Client: My target is a DUF1048 domain-containing protein from Enterococcus villorum: MMFRKMIEEKKDWHAYMNRVKKLPEDYQMVYKECRKYFFKVLSVETFQMAECLQEILDLFEEGSTNGKAVLDITGKDIAAFCDGLIESQKY

The starting nanobody is: QVQLVESGGGLVQPRGSLRLSCAASGFTISGNKLSWYRQAPGKEREMVSTILSFLGLTNYSDSVKGRFTISRDNAKNTVYLHMNSLKPEDTAVYYCNARYRGRNPWGQGTQVTVSS

A model of the two together, with the target as the first chain:
Amino acid sequence: MMFRKMIEEKKDWHAYMNRVKKLPEDYQMVYKECRKYFFKVLSVETFQMAECLQEILDLFEEGSTNGKAVLDITGKDIAAFCDGLIESQKY
Amino acid sequence: QVQLVESGGGLVQPRGSLRLSCAASGFTISGNKLSWYRQAPGKEREMVSTILSFLGLTNYSDSVKGRFTISRDNAKNTVYLHMNSLKPEDTAVYYCNARYRGRNPWGQGTQVTVSS
Repeated sequence: MMFRKMIEEKKDWHAYMNRVKKLPEDYQMVYKECRKYFFKVLSVETFQMAECLQEILDLFEEGSTNGKAVLDITGKDIAAFCDGLIESQKY
Repeated sequence: QVQLVESGGGLVQPRGSLRLSCAASGFTISGNKLSWYRQAPGKEREMVSTILSFLGLTNYSDSVKGRFTISRDNAKNTVYLHMNSLKPEDTAVYYCNARYRGRNPWGQGTQVTVSS
């Protein structure tokens, strides 16, 4: 059971990372900047970091599918965008 | 059309067990946050458990830790709440909720009643 659960989680991780790779290049660059920011400000908050990374991918897929530029979604201030996402995840 | 449909509620004795299901349609759960909430009569709706499908990370309210387990089956597009050691104070309508594209779709709820 333990090994099977680990494999299933790895499959979900690989599928998730493949979704990132399918994003347009400008989206991928901003995604990486957001990830760096979350690592800096959320560092040991693994659950919050995962929440934010999942939210960004969902929003970026919608935006890219609709033909938006990535900065139309985030604005020029990437840190402010990320701070807004952190706040939006609170219960 | 995004939809969440809960099932599996019912009447159960104290210390009993029950499994709730939340079937999702209109999106795949594999990359999204799904949560169980509950609302007892006269109380505010409260978070019970959350699962992030990204790494399989889970979170629980203090009142259910060690008794409830959230899980998912991506192939069935379904999230579960396994409830053990049930108490009368667990009596509530249980709701499924997702975070999807900046929105928060809710299910209709399923009643769980724990009586002695």

How does it sit?

Consultant: Mostly against helices. Its CDR2 loop covers a hydrophobic patch including target Trp13, Tyr16, Phe47 and Ala50, while its Lys33, Arg99 and Arg101 pair with target Glu51, Glu55 and Asp58. Numbering is sequential along each chain, not an antibody scheme. All structures and binding changes here are computed, not measured.

Client: Each step mutates the baseline, the best nanobody so far. What about Lys33→Arg in CDR1 with Ser53→Ala in CDR2?

Consultant: Lys33 bonds to target Glu51 and Gln89, and Ser53's backbone to target Gln54. The pair comes out far behind in the prediction, with no reliable placement. Arginine keeps the charge but may not fit lysine's spot, though either mutation could be responsible.

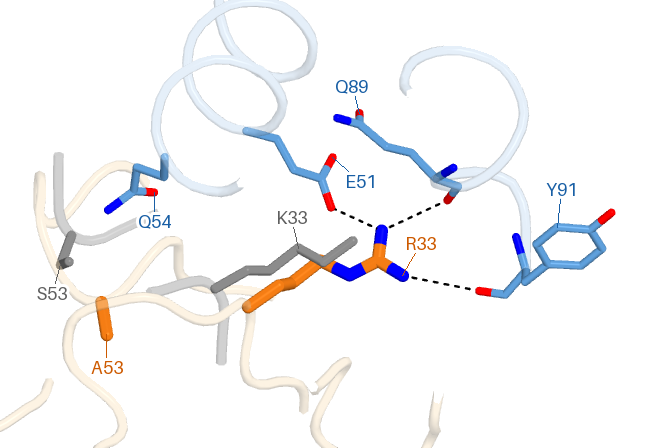
Lys33→Arg and Ser53→Ala near target Glu51, Gln54 and Gln89, with old side chains gray, new ones orange and target residues blue. Each close-up shows one of several predicted models, with close polar atoms joined by dashes; a bond that most other predictions lack is treated as absent in the text.

Client: Ser53→Arg with Phe54→Trp?

Consultant: Both backbones bond to target Gln54, and Phe54 lies against target Trp13, Tyr16, Ala50 and Gln54. Predicted binding is greatly reduced. The pose is uncertain, but two larger side chains may crowd the loop.

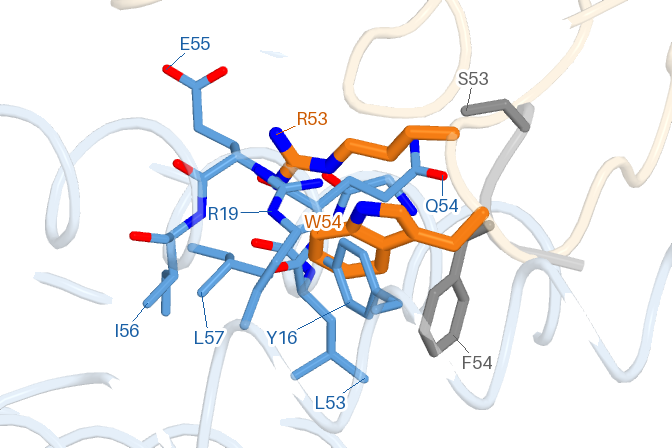
Ser53→Arg and Phe54→Trp, laid onto the earlier pose, near target Tyr16, Glu51 and Gln54.

Client: Thr58→Met in CDR2 with Arg103→Asn in CDR3?

Consultant: The originals only graze target Phe47 and Glu62, respectively. This is predicted to weaken binding, and no dependable pose emerges. Losing positive charge near an acidic surface might contribute.

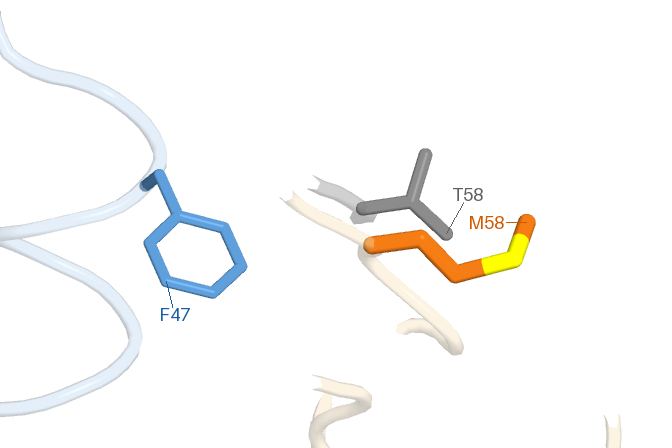
Thr58→Met near target Phe47.

Client: Leu52→Val in CDR2 with Tyr100→Leu in CDR3?

Consultant: Leu52 nestles against target Phe47, Ala50 and Glu51, while Tyr100 brushes target Asp58. The variant comes out behind in the prediction. Its placement is unclear, though shorter valine may fill that space less well.

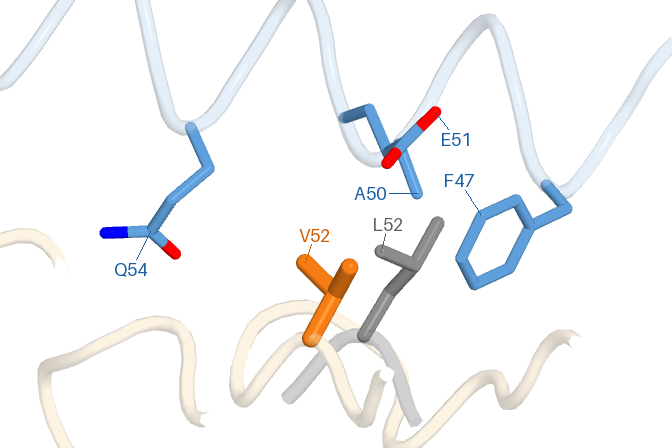
Leu52→Val near target Phe47, Ala50 and Glu51.

Client: Arg99→Asn with Arg103→Leu, both in CDR3?

Consultant: Arg99 forms a salt bridge with target Glu55, and Arg103 skims target Glu62. The step is predicted to be very damaging. There is no trustworthy pose, but removing two positive charges plausibly weakens attraction to these glutamates.

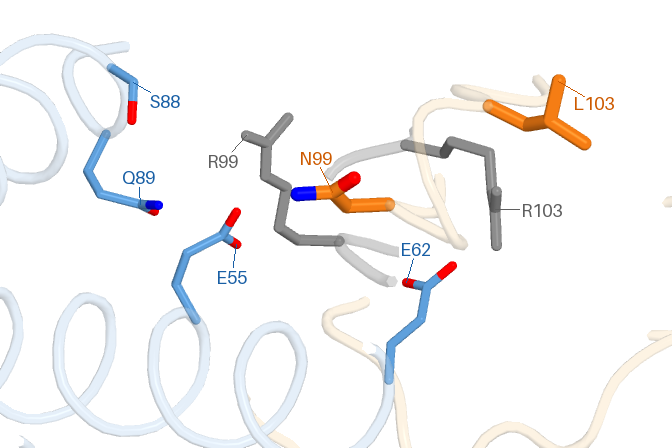
Arg99→Asn and Arg103→Leu near target Glu55 and Glu62.

Client: Lys33→Pro with Leu52→Pro?

Consultant: Both originals meet target Glu51, Lys33 through its charge and Leu52 through packing. This variant is predicted to bind far more weakly, with its position unresolved. Proline cannot form the salt bridge and may distort both strands.

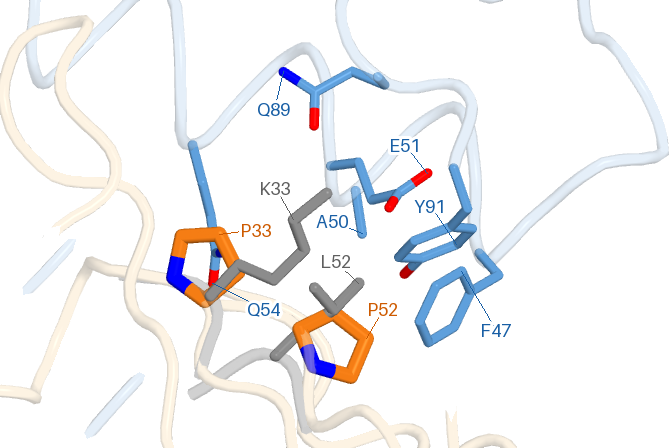
Lys33→Pro and Leu52→Pro, laid onto the earlier pose, near target Phe47 and Glu51.

Client: Asn32→His in CDR1?

Consultant: Asn32 only brushes target Gln54 and Asp58. Predicted binding is improved, so His32 joins the baseline. Its ring rests against target Arg19, probably adding enough contact to outweigh a lost hydrogen bond between binder Thr50 and target Tyr91.

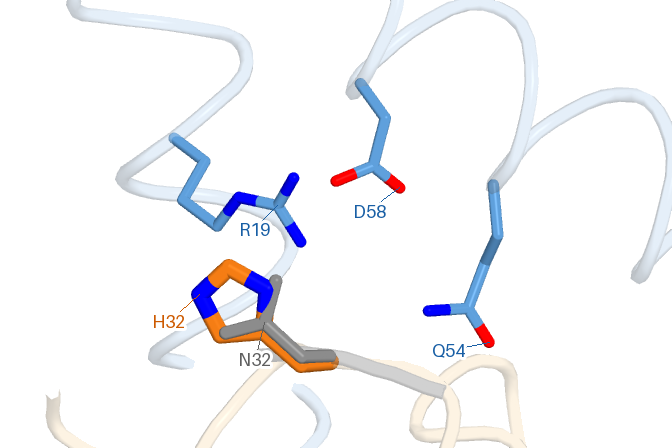
Asn32→His, with the old binder laid onto the new pose, near target Arg19, Gln54 and Asp58.

Client: Phe54→Ser with Leu55→Phe in CDR2?

Consultant: Phe54 covers the hydrophobic patch, while Leu55 hardly reaches target Trp13. Predicted binding is essentially unchanged, and the baseline stays. Ser54 hydrogen-bonds to target Arg19 and Gln54, and Phe55 meets target Phe3, Ile7, Tyr16, Ala50 and Gln54, so one ring seems to replace the other. The binder regains its Thr50 bond but loses Arg72's salt bridge to target Asp12.

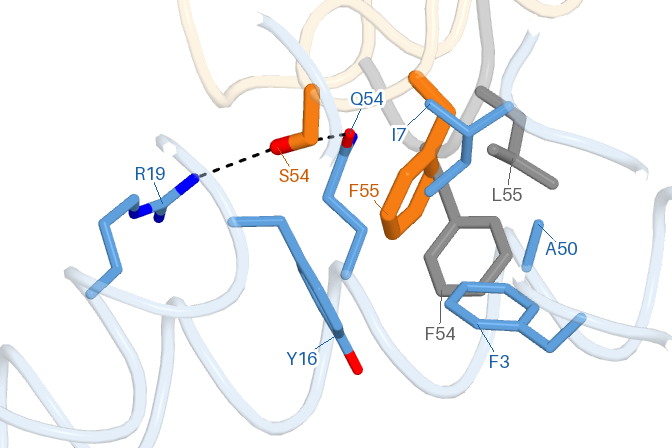
Phe54→Ser and Leu55→Phe, with the old binder laid onto the new pose, near target Ile7, Tyr16, Arg19 and Gln54.

Client: Leu52→Val by itself?

Consultant: Leu52 now touches target Phe47, Ala50, Glu51 and Gln54. The mutation comes out far behind in the prediction. Valine keeps the same neighbors, and binder Gly102 even gains a backbone bond to target Asp58, so the contacts don't explain the loss. Leucine's length may give a snugger fit.

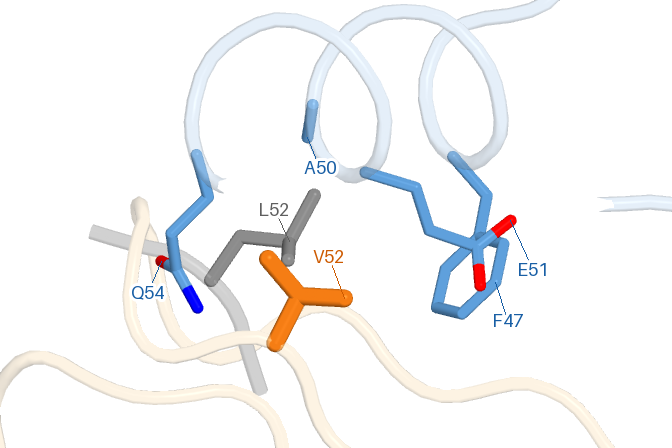
Leu52→Val near target Phe47, Ala50, Glu51 and Gln54.

Client: Ser30→Asp with Gly31→His in CDR1?

Consultant: Ser30 grazes target Asp12 and Ala15, and Gly31's backbone bonds to target Arg19 and Gln54. The pair is predicted to be advantageous, and both enter the baseline. His31 leans on target Arg19 and hydrogen-bonds to it, while Asp30 has no lasting contact. Target Asp12 loses binder Arg72 but gains a bond to binder Leu55's backbone. The histidine contact may help, though neither mutation is isolated.

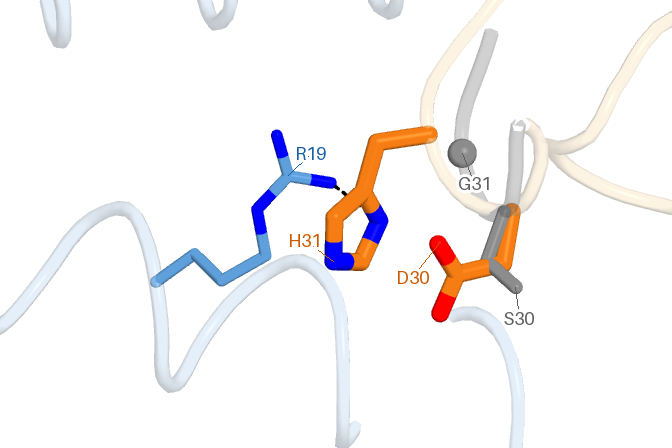
Ser30→Asp and Gly31→His, with the old binder laid onto the new pose, near target Arg19.

Client: Leu52→Met with Gly102→Ser in CDR3?

Consultant: Leu52 sits against target Phe47, Ala50 and Glu51; Gly102 skims target Glu55, Asp58 and Leu59. Predicted binding is sharply reduced, and no clear pose forms. Methionine may fit leucine's space poorly, or serine may restrict the loop.

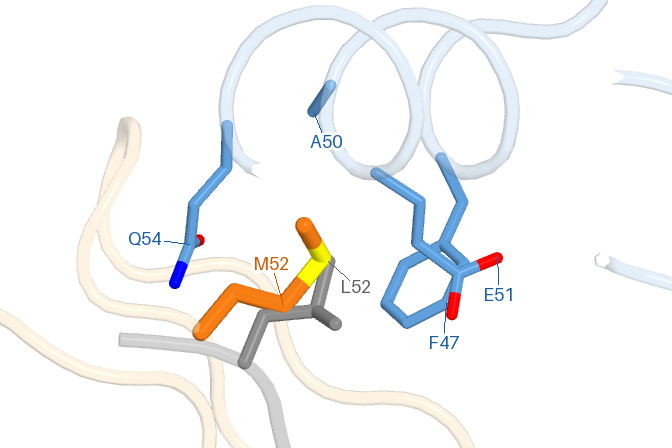
Leu52→Met near target Phe47, Ala50 and Glu51.

Client: His31→Gln with Arg101→Tyr in CDR3?

Consultant: His31 holds target Arg19, while Arg101 touches target Glu62 and bonds through its backbone to target Asp58. The variant is predicted to bind more weakly. Gln31 merely grazes target Gln54, and Tyr101 lies against both acids without that bond or a positive charge. Either loss could matter.

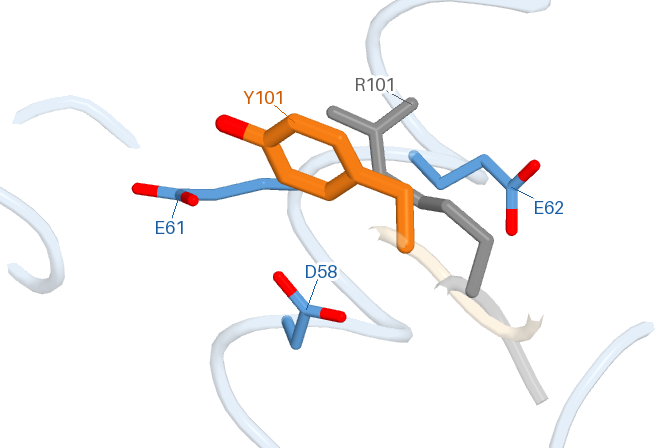
Arg101→Tyr near target Asp58, Glu61 and Glu62.

Client: Phe54→Ser alone?

Consultant: Phe54 contacts target Trp13, Tyr16, Ala50, Leu53 and Gln54. The mutation is predicted to be tolerated, with no clear gain, so the baseline stays. Ser54 hydrogen-bonds to target Gln54, and binder Leu55 takes up target Tyr16 and Ala50. That probably offsets the missing ring and the contacts lost by binder Ser53, Leu55 and Leu57.

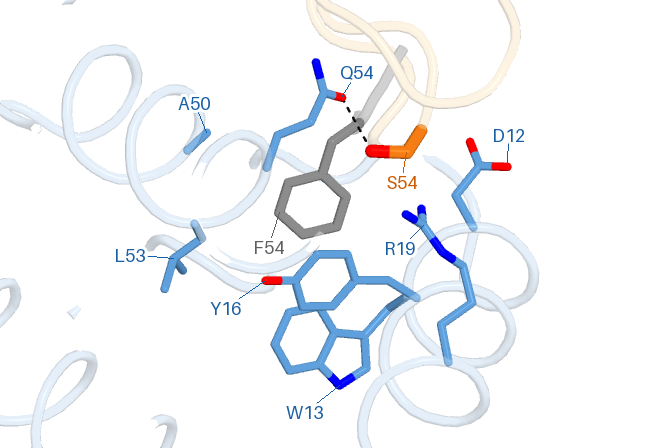
Phe54→Ser near target Trp13, Tyr16, Ala50 and Gln54.

Client: Phe54→Ser with Leu55→Phe, on the current baseline?

Consultant: Phe54 occupies that same patch, while Leu55 touches target Phe3 and Ile7 and bonds through its backbone to target Asp12. Together they are predicted to strengthen binding, and both are kept. Ser54 bonds to target Gln54, and Phe55 spreads across target Ile7, Trp13, Tyr16, Ala50, Leu53 and Gln54. Since serine alone is neutral, the gain likely comes from Phe55 filling the vacated space. The pair's earlier neutral result suggests the benefit depends on the CDR1 mutations made since.

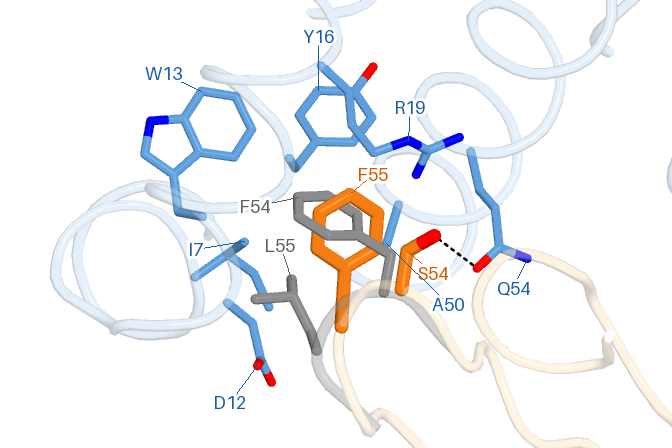
Phe54→Ser and Leu55→Phe near target Ile7, Trp13, Tyr16, Ala50 and Gln54.

Client: Leu52→Phe with Asn59→Asp in CDR2?

Consultant: Both originals rest on target Phe47, and Leu52 also meets target Ala50 and Glu51. The step is predicted to be severely damaging, leaving no credible pose. Phenylalanine may be too bulky here, and aspartate puts a charge beside a hydrophobic ring.

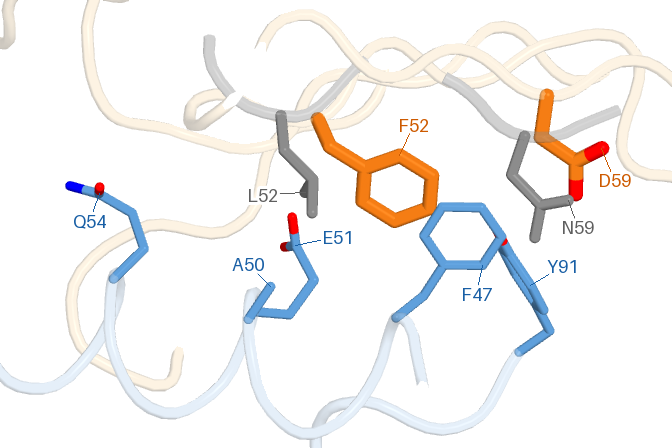
Leu52→Phe and Asn59→Asp near target Phe47, Ala50 and Glu51.

Client: Lys33→Gln with Arg99→Tyr?

Consultant: These form salt bridges with target Glu51 and Glu55 and hydrogen bonds with target Gln89 and Ser88, respectively. The variant comes out far behind in the prediction. Its placement is uncertain, but neutral replacements cannot keep either salt bridge, a likely cause.

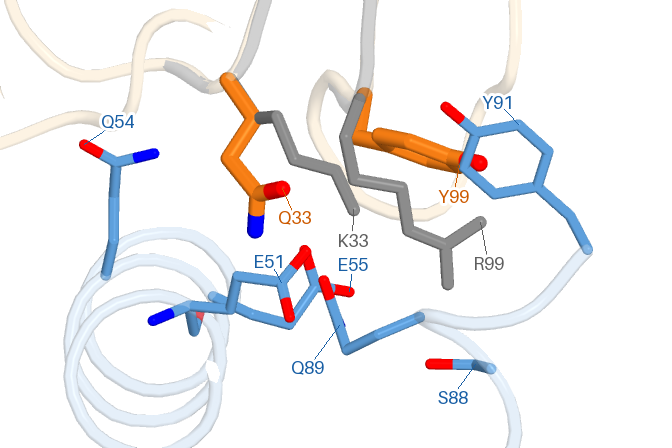
Lys33→Gln and Arg99→Tyr, laid onto the earlier pose, near target Glu51, Glu55, Ser88 and Gln89.

Client: His31→Tyr with Gly102→Leu?

Consultant: His31 bonds to target Arg19, and Gly102 lightly touches target Glu55 and Leu59. This is predicted to weaken binding greatly. Tyr31 still touches target Arg19 but loses the hydrogen bond, while Leu102 presses on target Leu59. The lost bond or a less flexible CDR3 could be responsible.

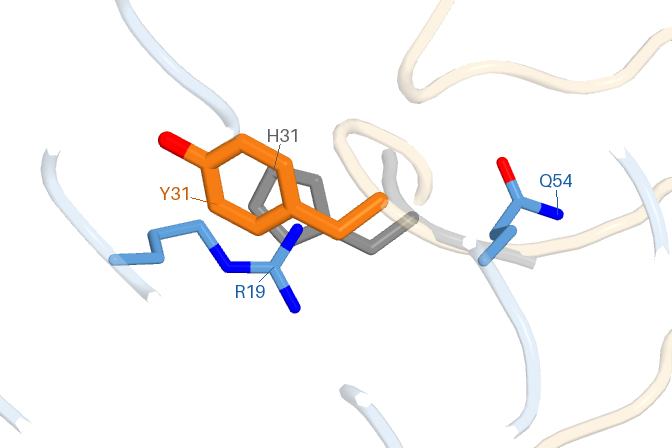
His31→Tyr near target Arg19 and Gln54.

Client: Which design is best overall?

Consultant: The one carrying Ser30→Asp, Gly31→His, Asn32→His, Phe54→Ser and Leu55→Phe. It has a confidently modelled interface and is predicted to bind far more tightly than the start. Its sequence is: QVQLVESGGGLVQPRGSLRLSCAASGFTIDHHKLSWYRQAPGKEREMVSTILSSFGLTNYSDSVKGRFTISRDNAKNTVYLHMNSLKPEDTAVYYCNARYRGRNPWGQGTQVTVSS

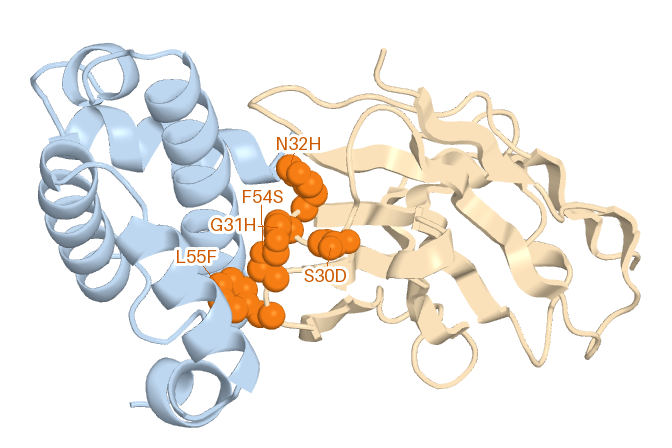
The whole final complex, target pale blue and binder pale orange, with side chains that differ from the start as orange spheres.

Client: What does this target want from a binder?

Consultant: The predictions favor a hydrophobic CDR2 flanked by polar and positive side chains. Binder Leu52 suits target Phe47 and Ala50, and aromatic Phe55 covers the patch around target Trp13 and Tyr16, beside a small Ser54 that bonds to target Gln54. In CDR1, His31 engages target Arg19, and His32 ends up against target Asp58. Binder Lys33, Arg99 and Arg101 match target Glu51, Glu55 and Glu62.

The predictions disfavor replacing the binder's Leu52, even with valine. They also discourage removing its positive charges, replacing its His31, or enlarging its Gly102, though that evidence comes only from paired mutations.